# Mutations at a minibinder interface with dihydroneopterin aldolase

The target was dihydroneopterin aldolase from Nitratifractor.

Target sequence: MKIEIREFRLEAIIGILPEERHTPQALIVDLEAEYSYAAQGFLDYAQLCELIRHILLEGKFSLLEEALLVLKERIFENYPHIDYLFLRLSKPDILSDCRVAVSESWSSVTSAHSEGSEI

Starting binder sequence: SSERRLIRRAIGEAMRDVIYAYARGEISDEEFARIMEPLLRLMAENSDDEEVSERRYEIWGPDGSPVFVLTFRLAS

The predicted pose of the binder on its target:
């Protein structure tokens, strides 16, 4: 089973500059998740979107990479049977006519190693 | 670690300056790539996420085309 979230737009505090610490900026979230329907059940995309919104609004992150780490941790915590996760965070307004993005992916092999059966 | 976070913040500040110089047309695409690649490599080396399989940095132009794309495979 596969779920996609595309062009999920919200406004959040993100960035290292002083003006960025108190003025919300547009963020665009793209997500792809692959999961076992037998193990996970049907994944509710509306609940996933609300989780993402909550994390990004509360986190007031400095770096996109820091936001991606927290998103990944919280998504796997709530959906432990996801086999593959892709996330992209974009700042569409950072440059006039330009968009800057960071994306990361994680696989179930990485999650299996974190179960304590190995280091 | 607190040291790695301080390093990442310093790298982030440098990257921001380079991005703004590029947006103002002060440096070429080639100069931008040459300056950004080692900064992004240091950012990845100082990441606290040891489980990341792949990290990708993108700058997209007004027509939706990528201007700059850099991909790292991590946690392997």
């Amino acid at each position: 089973m596969k779920i996609e979230i595309r062009e999920f737009r919200l406004e959040a505090i993100i960035g290292i500059l002083p003006e960025e610490r108190h003025t919300p900026q547009a963020l665009i979230v793209d997500l792809e998740a692959e999961y076992s329907y037998a193990a996970q059940g049907f994944l509710d995309y509306a609940q996933l979107c609300e989780l993402i919104r909550h994390i990004l609004l509360e986190g007031k992150f400095s770096l996109l990479e820091e936001a991606l780490l927290v998103l990944k941790e919280r998504i796997f915590e709530n959906y432990p049977h996801i086999d593959y996760l892709f996330l992209r965070l974009s700042k569409p307004d950072i440059l006039s006519d330009c968009r800057v993005a960071v994306s990361e992916s994680w696989s179930s092999v990485t999650s299996a190693h974190s179960e304590g059966s190995e280091i | 670690s607190s040291e790695r976070r301080l390093i990442r913040r310093a790298i982030g500040e440098a990257m921001r300056d380079v991005i703004y110089a590029y947006a103002r047309g002060e440096i070429s695409d080639e100069e931008f790539a040459r300056i950004m690649e080692p900064l992004l490599r240091l950012m990845a080396e100082n990441s606290d996420d040891e489980e990341v399989s792949e990290r990708r940095y993108e700058i997209w132009g007004p027509d939706g085309s990528p201007v700059f794309v850099l991909t790292f495979r991590l946690a392997s």

All structures and binding outcomes described here were computed predictions, and none was measured.

## The binder strand and the residues leading into it

The first candidate carried D49E, which greatly diminished predicted binding. In a binder loop, D49 had touched target L69, formed a salt bridge with K72 and hydrogen-bonded to W106, while lying near the like-charged E104. The mutant could not be placed reliably on the target. Glutamate keeps the charge but reaches farther, so it may have fitted this site poorly.

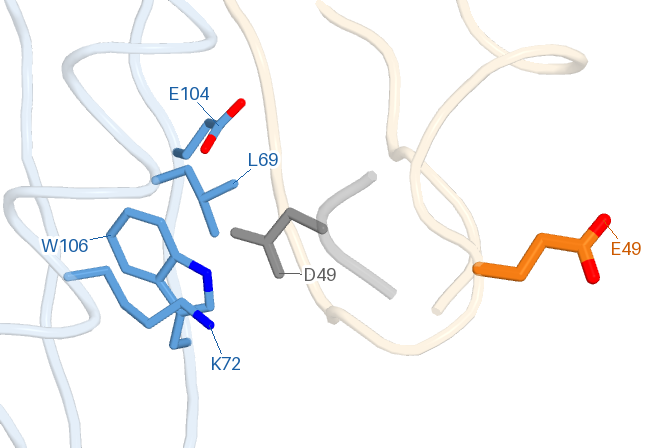
D49E is laid onto the earlier pose beside target L69, K72, E104 and W106, with the old side chain gray, the new one orange and target residues blue. Here and below, any dashes link polar atoms that lie close in one sampled model; some don't hold up in repeat predictions, and the text doesn't count them.

Versus the parent sequence, E54R was predicted to bind far worse. E54, in the binder strand, had made a backbone hydrogen bond with target S105, and the mutant had no dependable pose. Arginine can make the same backbone bond, so the contacts did not explain the loss.

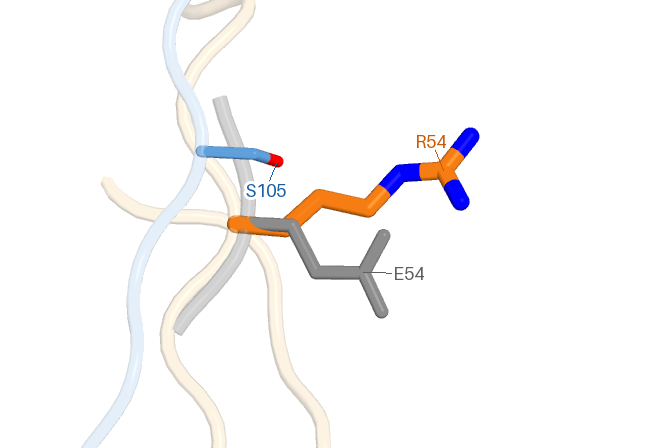
E54R is shown with target S105.

With D49E, E51L and W60Y in place, predicted binding was much weaker than for the parent sequence, and the pose was uncertain. In the strand, E51 had paired with target K72, while W60 had rested against target R99 and bonded to its backbone. Leucine removed a charge and tyrosine offered a smaller ring, but D49E had already been damaging alone, so their contributions could not be judged.

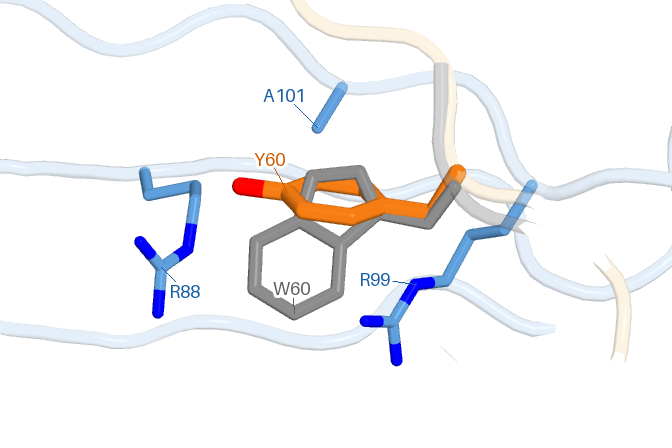
W60Y is shown with target R88, R99 and A101.

Comparison of M43N and I59F with the parent sequence gave weaker predicted binding. M43, in the second binder helix, had lain against target E65, and strand residue I59 had only grazed target R99 and V100. No reliable complex emerged. Either the shorter, polar asparagine or the bulkier phenylalanine could have disturbed packing. The starting sequence remained the parent.

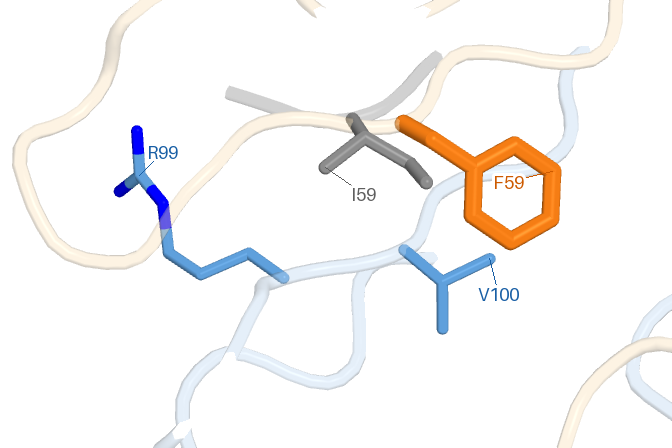
I59F is shown with target R99 and V100.

## The first helix and the ends of the strand

The next candidate combined G12E, Y20F and P62L, which enhanced predicted binding. In the first binder helix, G12 had scarcely reached target I16 and L63, whereas E12 packed against both. F20 kept the contact with target L95, and L62, in the loop after the strand, kept that with target D97. Binder S53 also gained a hydrogen bond to the backbone of target S107. Replacing glycine may have filled a gap and steadied the helix, although no mutation was isolated. This candidate became the parent sequence.

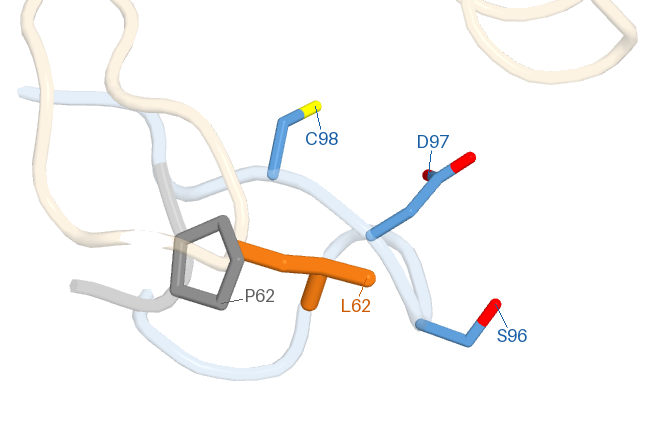
P62L is shown with target S96, D97 and C98.

Against this parent, E54D with E58D was predicted to bind far worse, and no pose was well defined. The two strand glutamates had bonded to the backbone of target S105 and A101, respectively, and E58 had also formed a salt bridge with target R88. Aspartate is shorter and less suited to strands, so it may have weakened both the pairing and the reach to R88.

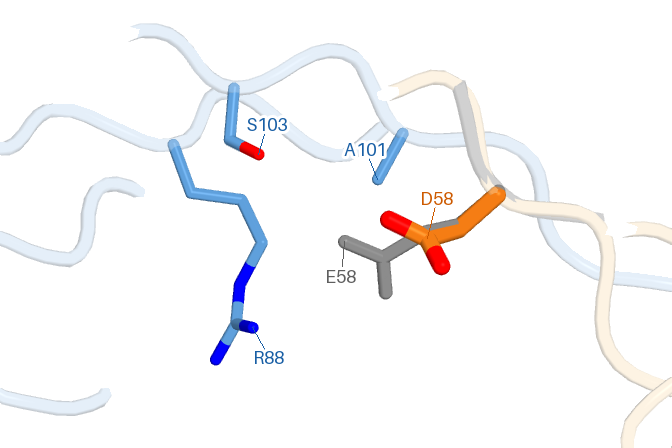
E58D is shown with target R88, A101 and S103.

With E13M and F20Y in place, predicted binding was stronger than for the parent sequence. Both helix positions kept their target partners, I16 for M13 and L95 for the restored Y20, while the bond from binder S53 to target S107 disappeared. Methionine plausibly suited the nonpolar I16 better than glutamate had, but the returning tyrosine hydroxyl could also have contributed. Both mutations were carried forward.

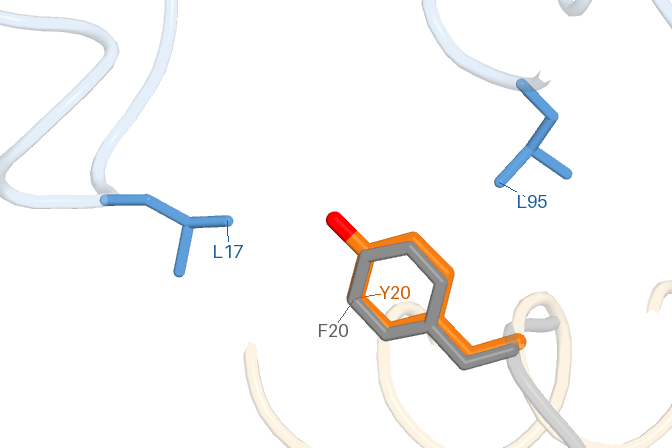
F20Y is shown with target L17 and L95.

## Charged and aromatic positions across the interface

Set against the new parent sequence, R8D, D48E and S53R together gave far weaker predicted binding and no trustworthy pose. Helix residue R8 had formed a salt bridge with target E66, loop residue D48 had brushed target L69, and strand residue S53 had paired with the backbone of target S105. Aspartate at position 8 could have repelled E66, and arginine at 53 could have crowded the strand, but these effects were not separable.

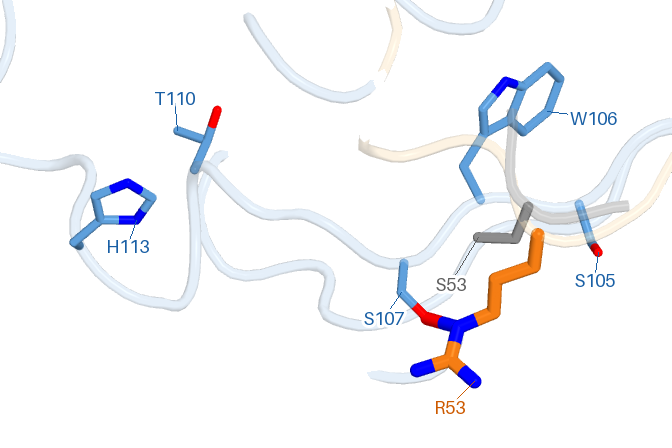
S53R is shown with target S105, W106, S107, T110 and H113.

D49Y and I59K were examined together and sharply diminished predicted binding, leaving the binder's placement uncertain. Tyrosine removed the loop carboxylate that had engaged target K72 and W106. Lysine put a charge where I59 had packed against target C98. Like the earlier glutamate, tyrosine may have been too large for position 49, although I59K could also have accounted for the result.

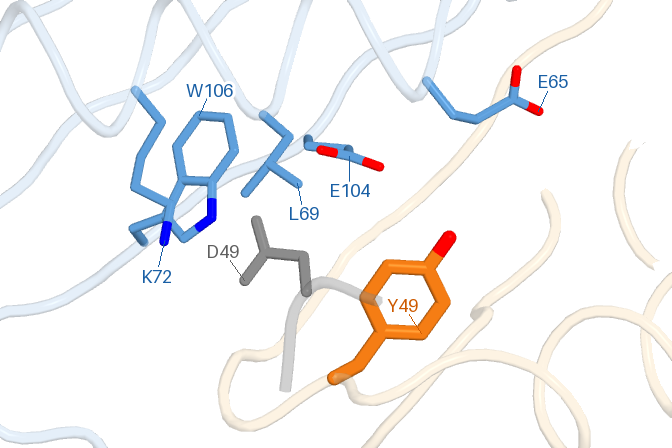
D49Y is laid onto the earlier pose beside target E65, L69, K72, E104 and W106.

Versus the parent sequence, E51L alone was predicted to bind far worse. The salt bridge to target K72 gave way to packing against target F76, W106 and S108, and the binder shifted. In its first helix, R9 replaced R5 and R8 as the partner of target E66, E12 moved from target I16 to E65, and M13 reached target L63. The new nonpolar contacts apparently did not compensate for the lost charge pair.

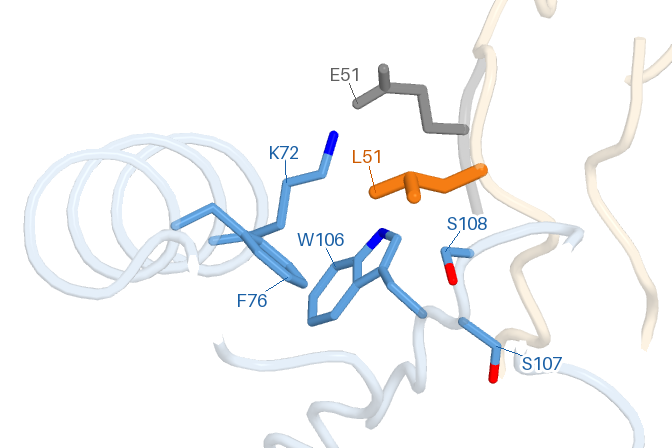
E51L is shown with target K72, F76, W106, S107 and S108.

With D48N and R55N in place, predicted binding was much weaker than for the parent sequence, and no pose was dependable. Binder D48 had made only marginal contact with target L69, whereas strand residue R55 had packed against target E104 and formed a salt bridge with it. Losing the arginine's length and charge was the likelier cause, though it was not tested alone.

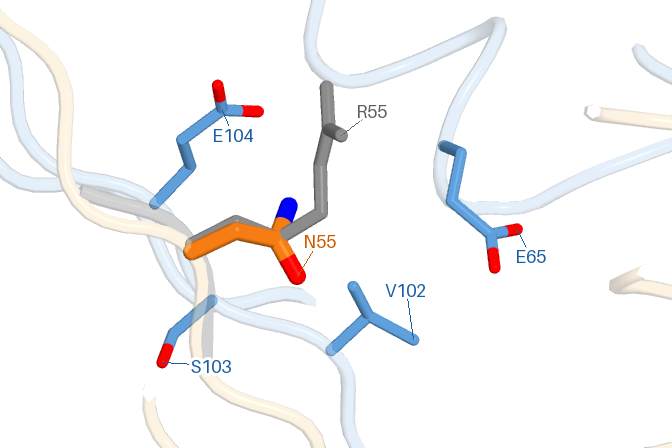
R55N is shown with target E65, V102, S103 and E104.

Comparison of Y57F with the parent sequence gave far weaker predicted binding, with no reliable placement. In the parent, this strand tyrosine had packed against target V102, which phenylalanine should also have managed. Its hydroxyl had bonded to target E65 in the starting complex, suggesting a polar role, but the parent lacked that bond, so the explanation was tentative.

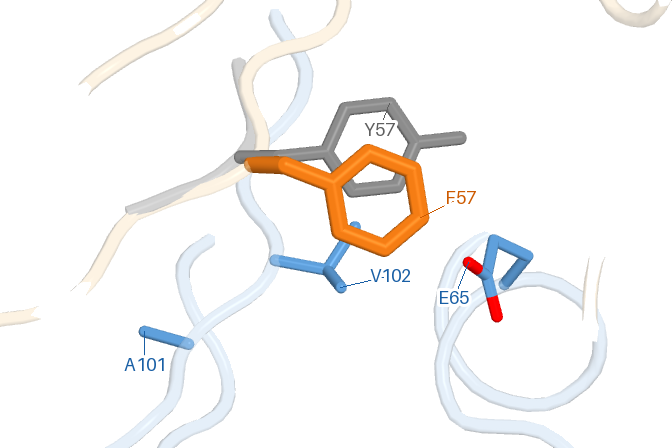
Y57F is shown with target E65, A101 and V102.

Y20L, A23S and R56Y were examined as one candidate and greatly diminished predicted binding. Helix residues Y20 and A23 had both lain against target L95, and strand residue R56 had bonded to the backbone of target S103. The mutant's pose was unresolved. Removing a ring and adding a hydroxyl may have loosened the nonpolar contact with L95, but an effect of R56Y could not be excluded.

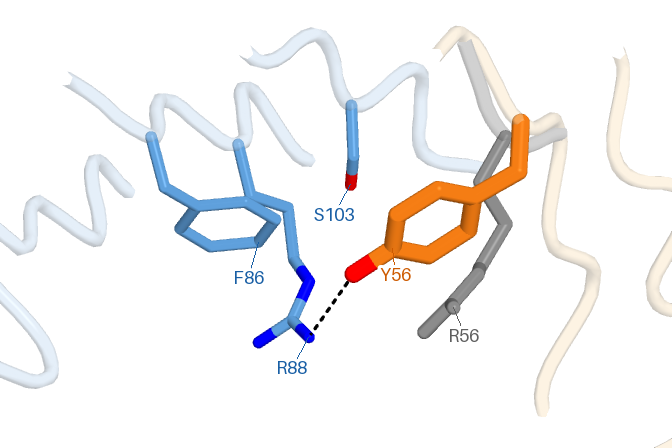
R56Y is shown with target F86, R88 and S103.

Versus the parent sequence, the combination of E54N, R55K and L62Y was predicted to bind far worse and could not be positioned with confidence. E54 had paired with target S105, R55 with target E104, and L62 had touched target S96 and D97. Lysine kept the charge but lacked arginine's broad hydrogen-bonding group, asparagine favors strands poorly, and tyrosine added bulk to the loop. Any of these could have mattered, and the parent was retained.

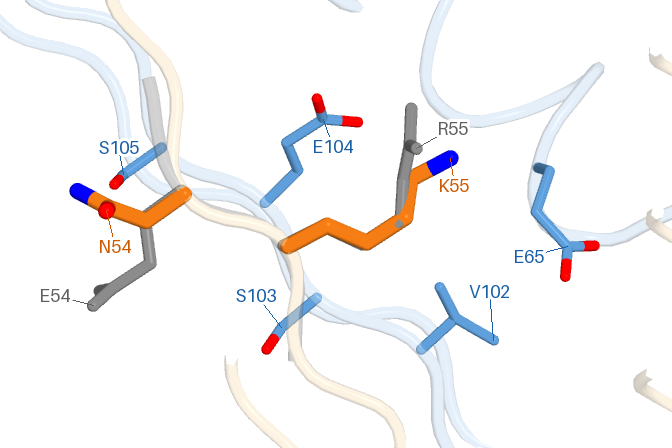
R55K and E54N are shown with target E65, V102, S103, E104 and S105.

## The first helix and the acidic strand positions

With R16T in place, predicted binding was stronger than for the parent sequence. In the binder helix, R16 had packed against target L17 and I94 and formed a salt bridge with target E20, but had also lain near the like-charged K91. T16 instead touched target I16, and the binder shifted. R9 gave up a hydrogen bond to target S62 and took over E66 from R5 and R8, while E12 met target E65 and M13 met target L63.

The small, neutral threonine may have relieved repulsion and let the helix settle. Similar helix contacts had appeared with E51L, so the shift alone was probably not the explanation. R16T was carried forward.

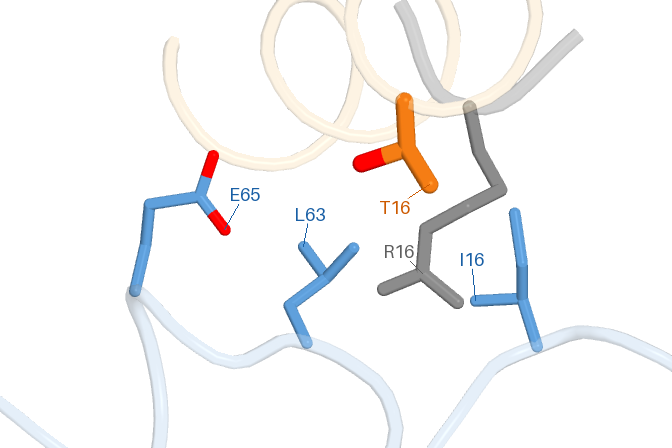
R16T is shown with target I16, L63 and E65, with the old binder laid onto the new pose.

Set against this parent sequence, R9N, E12R and G61R together gave weaker predicted binding. N9 lost the salt bridge to target E66 and found no stable partner. R12 left target E65 for I16 and L63, and loop residue R61 only skimmed target D97 and C98. The pose moved, restoring binder D49 to target L69 and K72, and to the vicinity of E104. It also separated M13 from target L63, T16 from target I16 and Y20 from target K91. These helix losses may have outweighed relief of the repulsion between binder E12 and target E65.

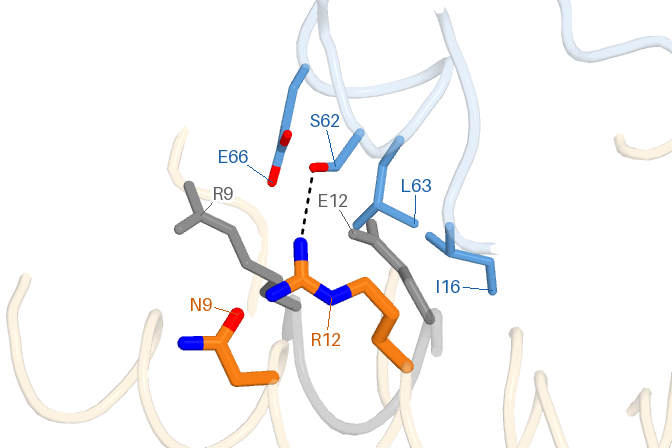
E12R and R9N are shown with target I16, S62, L63 and E66, with the old binder laid onto the new pose.

E51L was examined in the R16T background and greatly diminished predicted binding. Leucine still touched target W106 and lay against K72, but could not form the glutamate's salt bridge. Together with the earlier single mutation, this suggested that K72 needed a charged partner and that packing was no substitute.

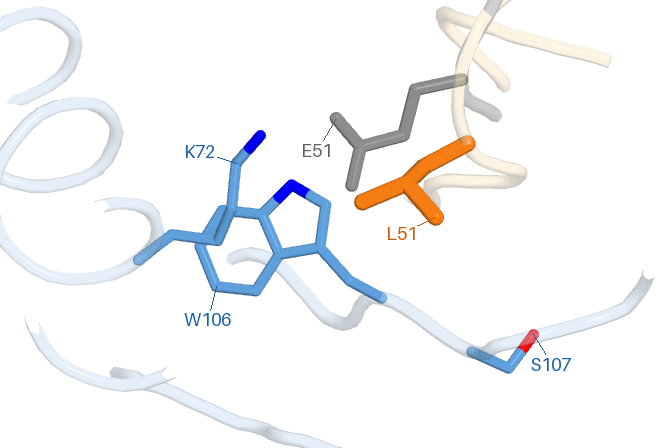
E51L is shown with target K72, W106 and S107.

Versus the parent sequence, E51D with R56H and E58D was predicted to bind far worse, without a credible pose. E51 had engaged target K72 and W106. E58 had bridged to target R88, hydrogen-bonded to S103 and paired with A101. R56 had paired with the backbone of target S103 while lying near the like-charged R88. Histidine might have eased that repulsion, but the shorter aspartates may have fallen short of their partners.

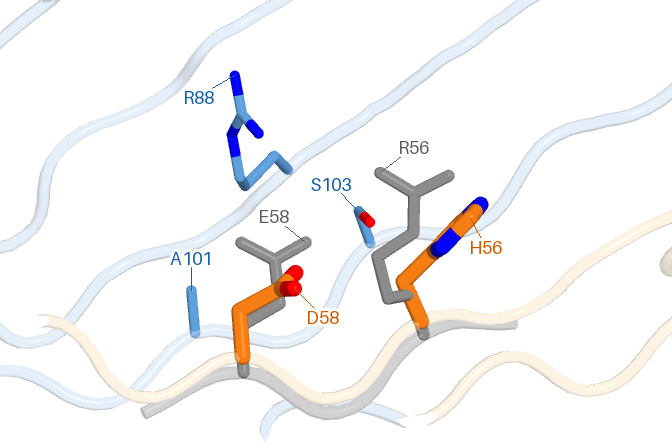
E58D and R56H are shown with target R88, A101 and S103.

With Y22F in place, predicted binding was about the same as for the parent sequence. Neither residue at this helix position made persistent contact with the target, consistent with a dispensable hydroxyl. The mutation was not kept.

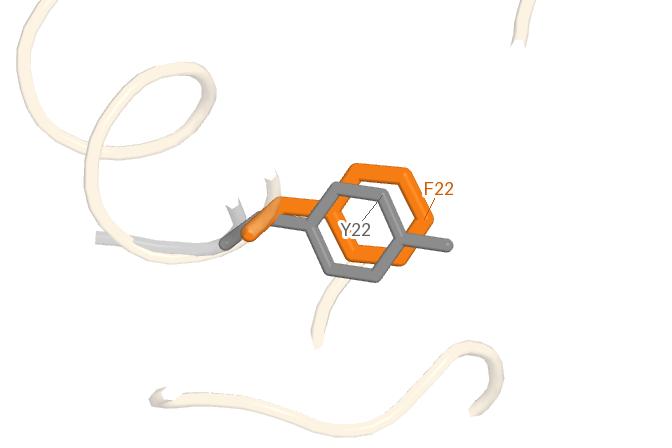
Y22F is shown with no target residue close enough to be drawn.

## The complete interface

The best design was the R16T candidate, which differed from the start by G12E, E13M, R16T and P62L. It was predicted to bind far better than the starting binder, and its interface was modelled with confidence.

Final binder sequence: SSERRLIRRAIEMAMTDVIYAYARGEISDEEFARIMEPLLRLMAENSDDEEVSERRYEIWGLDGSPVFVLTFRLAS

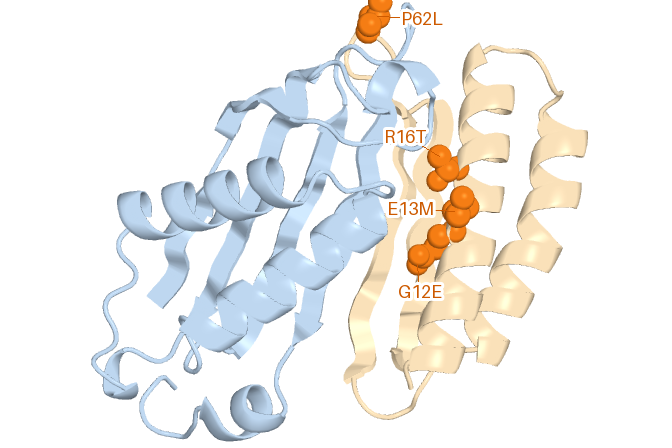
The whole final complex is shown with the target pale blue, the binder pale orange and side chains that differ from the start as orange spheres.

The predictions favored a binder strand paired, through positions 54, 56, 58 and 60, with the target strand from R99 to S105. Its side chains complemented the target: long acidic residues at 51 and 58 for K72 and R88, arginine at 55 for E104, and tyrosine at 57 for V102 and E65. Single mutations supported keeping E51, E54 and Y57, whereas evidence for R55 and E58 came from combinations. Nonpolar I59 and L62 covered target C98 and D97.

On the first helix, the predictions favored a small, neutral residue at 16 against target I16. The preferred design also had E12 packed against target E65 despite their like charges, methionine at 13 against L63, and tyrosine at 20 against L17, V100 and K91. Binder R5 and R9 met target E73 and E66.

The predictions disfavored trading the K72 salt bridge for nonpolar packing, removing the Y57 hydroxyl, and, in the earlier pose, enlarging D49. Candidates that shortened the strand's charged side chains also fared poorly, so preserving charge alone did not appear sufficient for this target.